Designing a minibinder for ribosome-binding factor A

The starting design was a helical minibinder of 70 residues that laid its first two helices against ribosome-binding factor A from Herpetosiphonaceae. All structures and binding outcomes here were predicted by a model, and none was measured in an experiment.

Target sequence: MAKNKRVEQVAEEIKTILSNAIQFEIQDPRLGFVTLTSVNVSPDLYHANINVSVMGDDTARKDSLATLDRAKGFLRRELGQQMKLRAVPELHFHLDVTIDTRQYMDTLFNQVDEERRVNPPKLDDE

Starting binder sequence: SPAERRLEQHLRFAIHFLERQLRAVEASGGEGIEELRADARFFEEGVERFGKIFPEVLREFLRVRRRIFQ

Folding the sequences together gives this model.
Amino acid sequence: MAKNKRVEQVAEEIKTILSNAIQFEIQDPRLGFVTLTSVNVSPDLYHANINVSVMGDDTARKDSLATLDRAKGFLRRELGQQMKLRAVPELHFHLDVTIDTRQYMDTLFNQVDEERRVNPPKLDDE
Amino acid sequence: SPAERRLEQHLRFAIHFLERQLRAVEASGGEGIEELRADARFFEEGVERFGKIFPEVLREFLRVRRRIFQ
């Protein structure tokens, strides 16, 4: 019971840290626009399965996965610096073909719209 | 709000991605410019829709967009 909450918390932190590192810290132009759609961490915390959506054609997808694989050492170092883990998990990147970048961005737009409906902004013209 | 922060972050990801791709297009003498323009148009919808929430994001996007379409 408590371990599942810990696993979920670690997965969310990994998703946040890696999303920033991938987009801001990797300068390789072969990397496309990558969205982390989900992160699943094994119960022992030794493995992270990271599903990614890549904008573009099959070449962009393949090049982006290859770039992420080459960057695993750098990305693991980023996790080790920003998280307090006994061991940094191994990273396994998988292409998510079930959702494209537009669908993922629409999800974010809808989440913002939902939050504004439930908790409307009071003064937001400054 | 957490959703607004996530959206702002992803819009900033898109701007940085567009800048990185622009540098690559410039280094190649223009190879890939039409793909970059298509990418920029895709992100423009979200930036226009939510630019009032994130005025700095809107300003940065317009700066990058101008360079892409000049």
């Amino acid at each position: 019971m408590a371990k599942n909450k810990r696993v979920e918390q670690v997965a969310e932190e990994i998703k946040t840290i890696l999303s920033n590192a991938i987009q801001f810290e990797i300068q390789d132009p072969r990397l496309g626009f990558v969205t982390l759609t989900s992160v699943n961490v094994s119960p022992d915390l030794y493995h992270a399965n990271i599903n990614v959506s890549v904008m573009g054609d099959d070449t962009a997808r393949k090049d982006s996965l290859a770039t992420l694989d080459r960057a695993k050492g750098f990305l693991r170092r980023e996790l080790g610096q920003q998280m307090k883990l006994r061991a940094v998990p191994e990273l396994h990147f998988h292409l998510d073909v079930t959702i494209d970048t537009r669908q993922y961005m629409d999800t974010l737009f809808n989440q913002v719209d939902e939050e504004r409906r439930v908790n409307p902004p009071k003064l937001d013209d400054e | 709000s957490p959703a607004e922060r996530r959206l702002e972050q992803h819009l900033r990801f898109a701007i940085h991605f567009l800048e990185r791709q622009l540098r690559a297009v410039e280094a190649s003498g223009g190879e890939g410019i039409e793909e970059l323009r298509a990418d920029a148009r895709f992100f423009e919808e979200g930036v226009e829709r939510f630019g009032k929430i994130f005025p700095e994001v809107l300003r940065e996007f317009l700066r990058v967009r101008r360079r892409i379409f000049q």

The binder's first helix began beside the target helix carrying L108, V112 and E115, crossed target F33, and reached the target loop around Q27 and P29. Its second helix ran alongside, over target M55, M105 and F109. Each trial made one or more mutations in the best binder so far, the template, and was compared with it.

Trial 1 combined F13→M, Q21→I and F50→L. Binder F13 had rested against target S19, N20, Q23, F24 and F33, binder Q21 had grazed target P29 and L31, and binder F50 had met target F109 and V112. The variant ranked worse. The isoleucine settled against P29, but the methionine kept only Q23 and F33, and the leucine only V112. Losing the two rings may have cost too much contact, though no single mutation could be blamed.

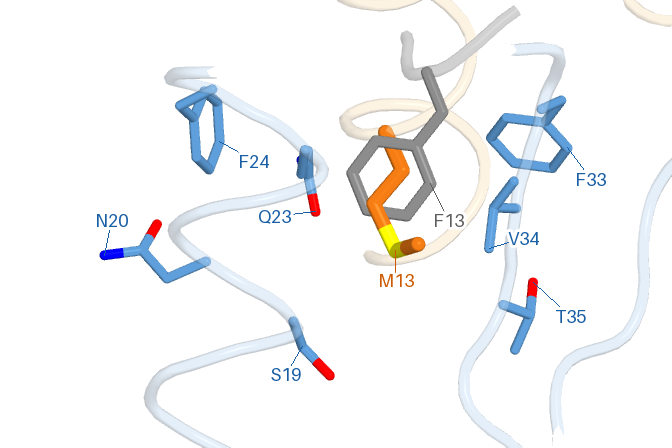
F13→M near target S19, N20, Q23, F24 and F33, with the old side chain gray, the new one orange and target residues blue. In every panel, a dashed line is a polar contact in that particular model; only those that persist from model to model count as bonds in the text.

Trial 2 made F13→E alone, replacing the ring that spanned that same patch. It ranked about the same, and the template stayed. The glutamate gave up target S19 and N20 but held Q23, F24 and F33, so its carbon stem may have done part of the ring's work.

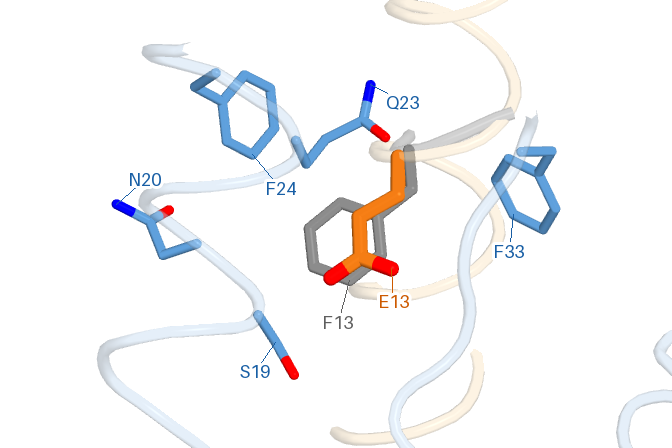
F13→E beside target S19, N20, Q23, F24 and F33.

Trial 3 made G46→P in the second helix, where the glycine had only brushed target F109. This design ranked better and became the template. The proline pressed against F109. Proline often strains a helix, but here the nonpolar surface it offered an aromatic neighbour seems to have outweighed that cost.

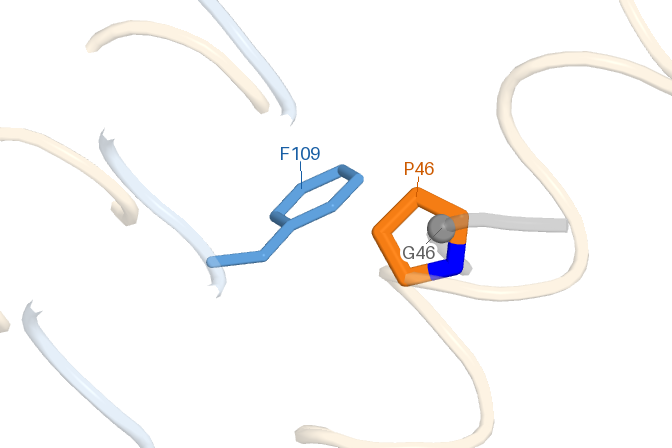
G46→P beside target F109.

Trial 4 repeated F13→E with binder P46 in place. In this template F13 covered the same patch and also made a hydrogen bond from its backbone to target Q23. The result ranked worse. The glutamate merely skimmed target Q23 and F33, and that looser fit probably explains why the same mutation fared differently in a new background.

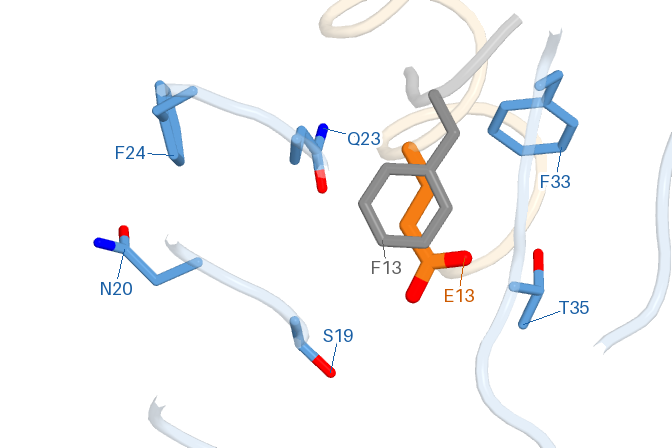
F13→E among target S19, N20, Q23, F24, F33 and T35.

Trial 5 brought together H10→I, F13→Q and F42→E. Binder H10 had touched target T35, Y104, M105 and L108, F13 its usual patch, and binder F42 target M55 and R102. Together they ranked worse. The isoleucine traded L108 for target F33, the glutamine formed hydrogen bonds to target N20 and the backbone of S19, and the glutamate lost R102. Binder R6 also left target Q111 and came near the like-charged target K15. The new hydrogen bonds apparently could not offset the lost packing and possible repulsion.

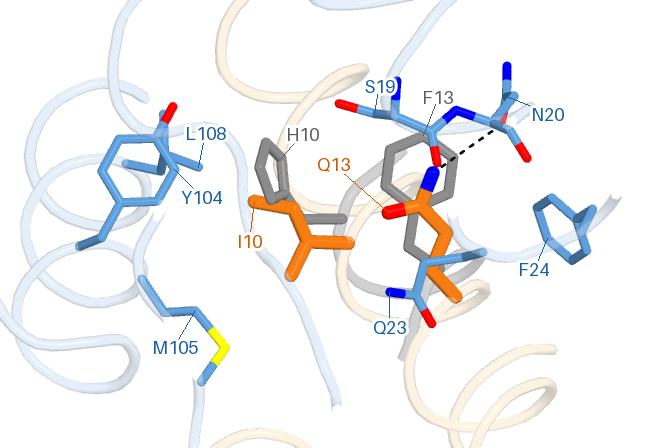
F13→Q and H10→I with target S19, N20, Q23, F24, Y104, M105 and L108.

In trial 6, R6→K replaced an arginine that had hydrogen bonded to target Q111. The ranking was essentially unchanged, and the mutation was not kept. The lysine lay against target L108 instead, which suggests that this particular hydrogen bond was replaceable.

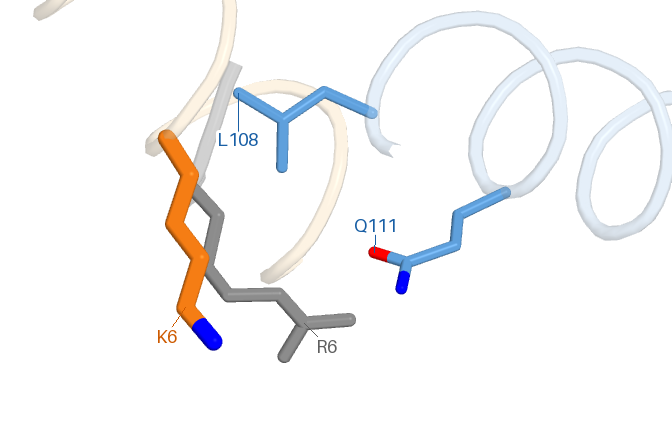
R6→K near target L108 and Q111.

Trial 7 made F17→I, R20→I and P46→M. Binder F17 had covered target G32, F33 and M55, and binder P46 target F109. Binder R20 had lain along target Q27 and L31, with a hydrogen bond to the L31 backbone. The variant ranked far worse, and the model could not place it reliably on the target. With no trustworthy contacts to inspect, the loss could not be divided among the mutations.

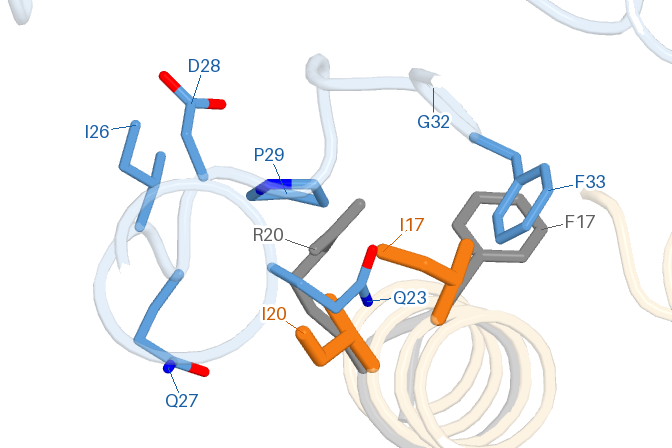
R20→I and F17→I, laid onto the template's pose, near target Q27, P29, G32 and F33.

Trial 8 tried A24→Q, at a binder alanine that sat against target P29. It ranked worse. The glutamine still met P29 and added no contact of its own. Farther away, binder Q9 gained a hydrogen bond to target Q23, while binder F13 lost its bond to that residue and its contacts with target S19 and N20. The local contacts did not explain the result.

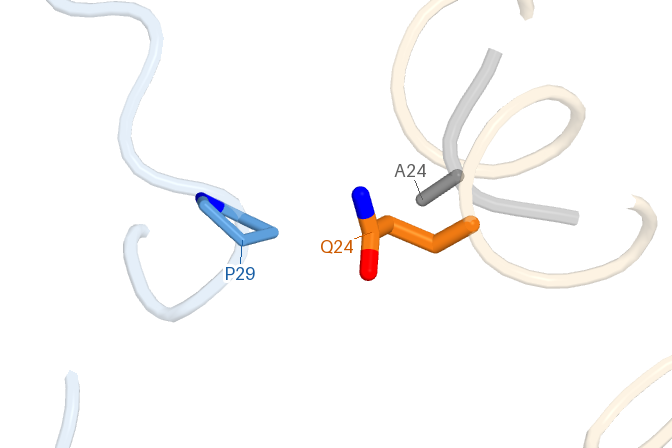
A24→Q beside target P29.

Trial 9, F43→W, enlarged a ring that had touched target F33 and M55. The tryptophan version ranked worse. It kept both contacts and reached target M105, but binder F17 lost M55 and binder A3 lost target V112. The larger ring may have gained its contact by nudging other parts of the binder out of place.

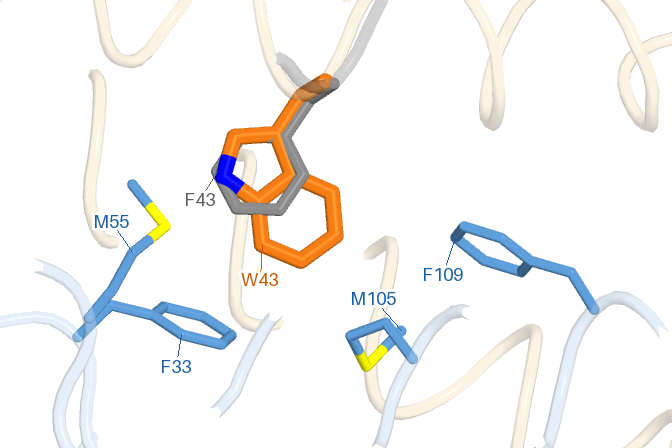
F43→W among target F33, M55, M105 and F109.

Trial 10 combined R20→E, F42→Y and K52→R. Binder R20 had held the target loop at Q27 and L31, binder F42 had met target M55 and R102, and binder K52 had no lasting contact. This design ranked far worse, and its position on the target became uncertain. One plausible cause is that glutamate cannot donate a hydrogen bond to a backbone carbonyl as arginine can, though the other mutations may have contributed.

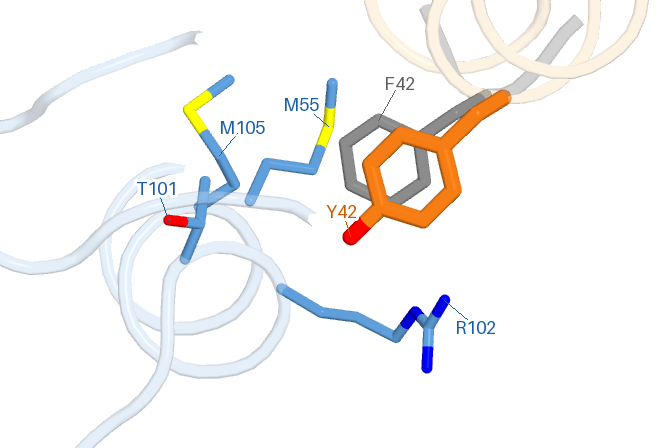
F42→Y, laid onto the template's pose, near target M55, T101, R102 and M105.

Trial 11 made A14→L, where the alanine's methyl group had faced target F33. It ranked far worse. The leucine still touched F33, but binder F13 lost that contact and binder A24 came away from target P29. There was probably too little room for leucine where the helix passed over the ring.

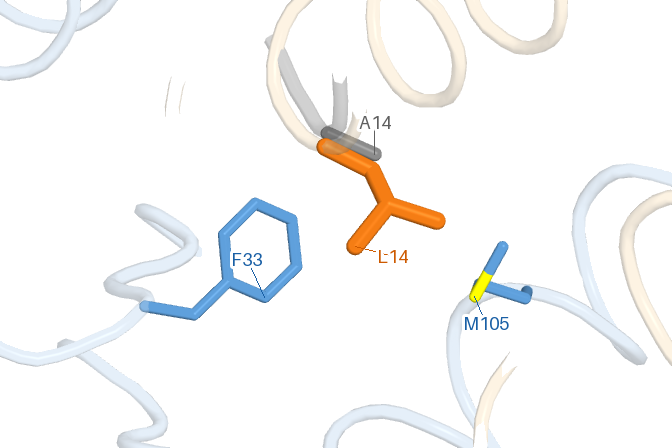
A14→L near target F33 and M105.

Trial 12 made L7→F, F13→L and F50→L. Binder L7 had nestled against target L108, F109 and V112, F13 against its patch, and binder F50 against F109. The combination ranked worse. The new phenylalanine kept the same partners, while binder L13 lost target N20 and F33, and binder L50 made no stable contact. The two leucines seem to have given up packing that the added ring did not restore.

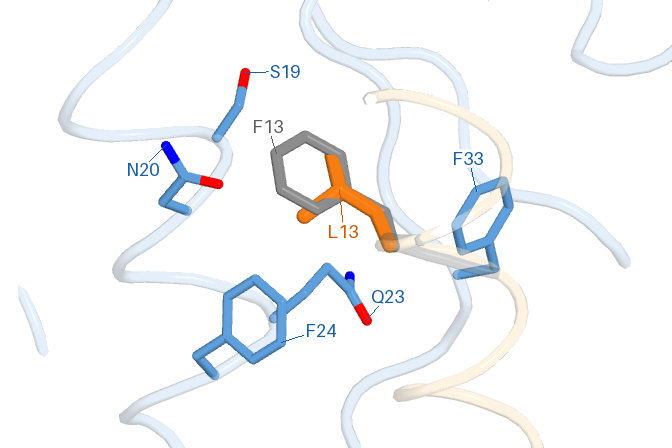
F13→L with target S19, N20, Q23, F24 and F33.

Trial 13 made R20→N alone, at the arginine that lay along target Q27 and bonded to the backbone of L31. The design ranked far worse, with no dependable placement on the target. This isolated position 20. Asparagine can donate hydrogen bonds too, so what it lacked was probably arginine's reach, its positive charge, or both.

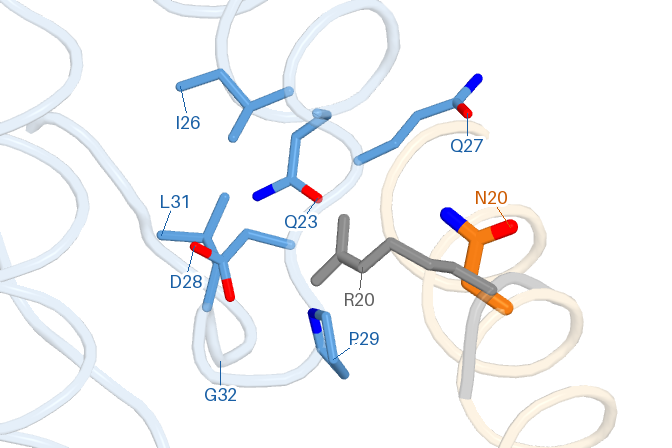
R20→N by target I26, Q27, D28, P29 and L31.

Trial 14 joined R20→P, F43→L and I53→L. Binder R20 had held that same loop, binder F43 had met target F33 and M55, and binder I53 had lightly touched target R116. These ranked far worse, and the model found no convincing arrangement of the complex. Losing the arginine may have been enough, and proline could also have distorted the first helix.

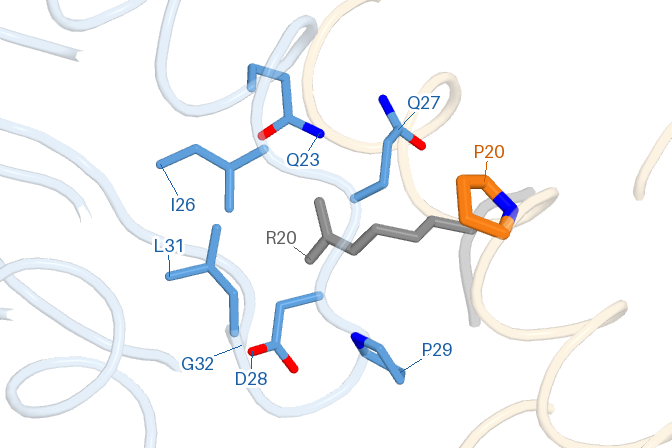
R20→P, laid onto the template's pose, by target I26, Q27, D28, P29 and L31.

Trial 15 made H16→T, F43→I and F50→D. Binder H16 had touched target F24 and hydrogen bonded to the backbone of target Q23, while the two phenylalanines had covered target F33, M55 and F109. The variant ranked far worse and could not be positioned with confidence. Removing rings from both helices while putting a charge near a nonpolar surface was probably too much, though the effects could not be separated.

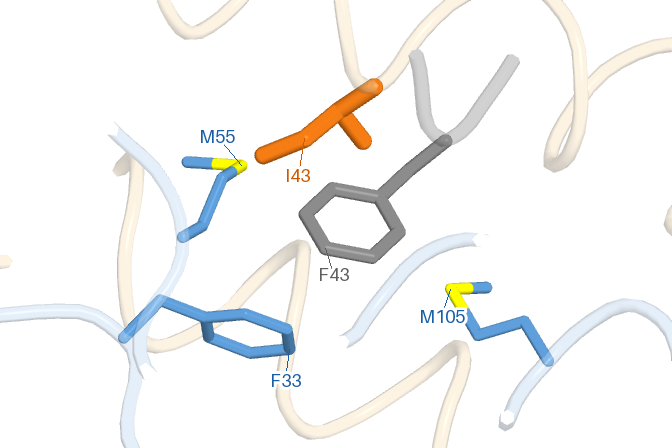
F43→I near target F33, M55 and M105.

Trial 16 combined Q9→I, H10→F and F13→E. Binder Q9 had grazed target N20, binder H10 had touched target T35, Y104, M105 and L108, and F13 still covered its patch. This variant ranked better, and all three mutations entered the template. The isoleucine made no lasting contact, and the glutamate held target Q23, F24 and F33. The phenylalanine exchanged T35 for F33, bridging it to Y104, M105 and L108. Since F13→E had not helped alone, that nonpolar bridge is an attractive explanation, but it was never tested separately.

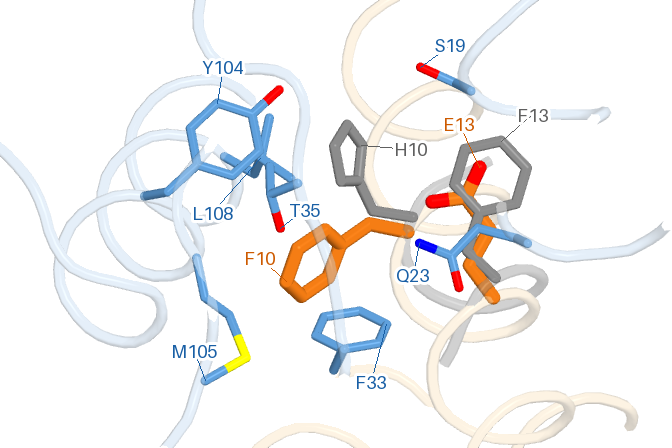
H10→F and F13→E with target Q23, F33, Y104, M105 and L108.

Trial 17 made A24→H, F54→N and R66→E. Binder A24 had touched target P29, whereas binder F54, in a loop, and R66, in the third helix, had no regular partner on the target. The design ranked better, and all three were carried forward. The histidine kept P29 and hydrogen bonded to the backbone of target Q27, which glutamine had not done, and binder R20 gained a bond to the backbone of target I26. A closer fit to this loop may explain the gain, although the two mutations away from the interface could also have mattered.

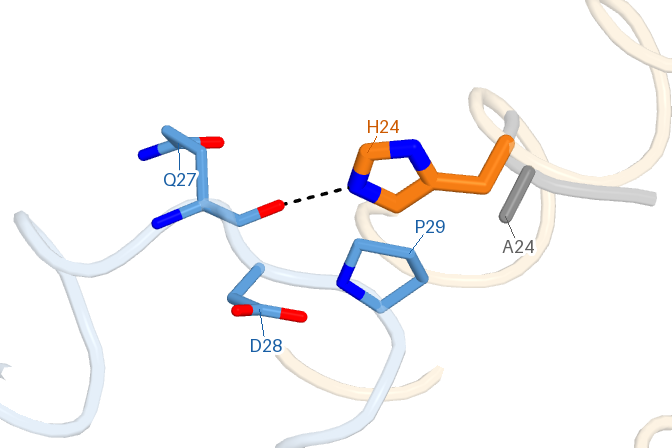
A24→H beside target Q27, D28 and P29.

Trial 18 made L11→R, at a leucine with only a glancing contact to target M105. It ranked far worse. The arginine found no consistent partner on the target, so the contacts did not explain so large a drop. The leucine may have supported the binder's own core, where a charge would be costly.

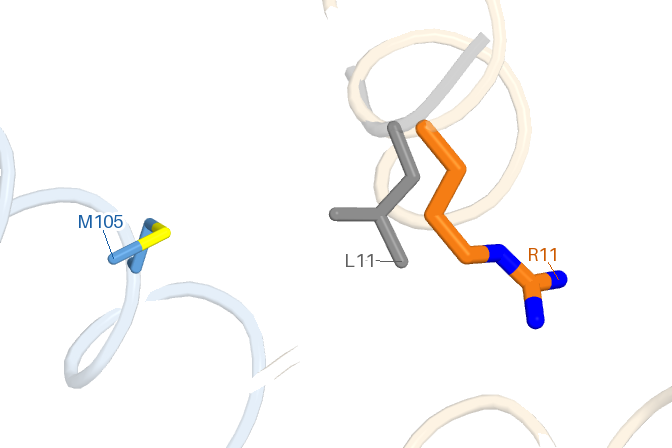
L11→R near target M105.

The best design overall came from trial 17. It carried Q9→I, H10→F, F13→E, A24→H, G46→P, F54→N and R66→E, ranked far better than the start, and had a confidently predicted interface.

Final binder sequence: SPAERRLEIFLREAIHFLERQLRHVEASGGEGIEELRADARFFEEPVERFGKINPEVLREFLRVRERIFQ

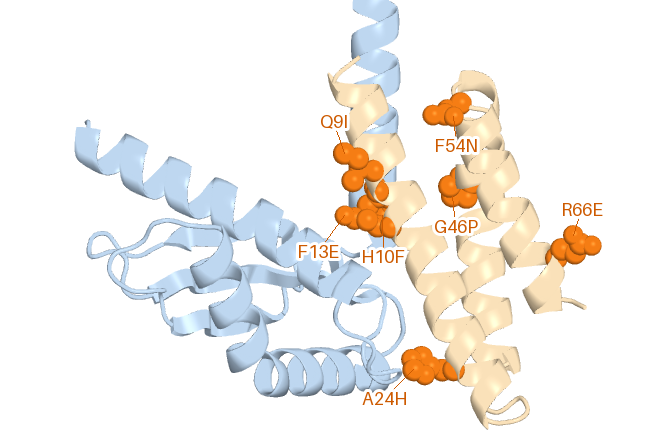
The whole final complex, with the target pale blue, the binder pale orange and side chains that differ from the start as orange spheres.

The predictions favored a binder that covered the target's nonpolar surface around F33, M55, M105 and F109 with closely fitted side chains. In the best design, binder F10, F17, F42 and F43 supplied aromatic rings there, L7, P46 and F50 gathered around target F109, and a small A14 lay over target F33. Of the retained mutations, only G46→P improved the ranking when tried alone.

They also favored hydrogen bonds to the target's backbone along the edge of that surface. Binder R20 bonded to target I26 and L31, and every variant without it ranked far worse. Around it, binder H16, Q21 and H24 bonded to target Q23, P29 and Q27, respectively. At the other end, binder E4 and R49 formed salt bridges with target R116 and D113, though neither was tested. Binder position 6 accepted lysine, and position 13 accepted glutamate in the backgrounds where it stayed against target Q23, F24 and F33.

The changes to avoid, by these predictions, were replacing binder R20, enlarging A14 to leucine or F43 to tryptophan, placing glutamine at position 24, and putting arginine in place of L11. Combinations that replaced binder F17, F42, F43 or F50 also ranked worse or far worse, so the predictions favored leaving those rings in place.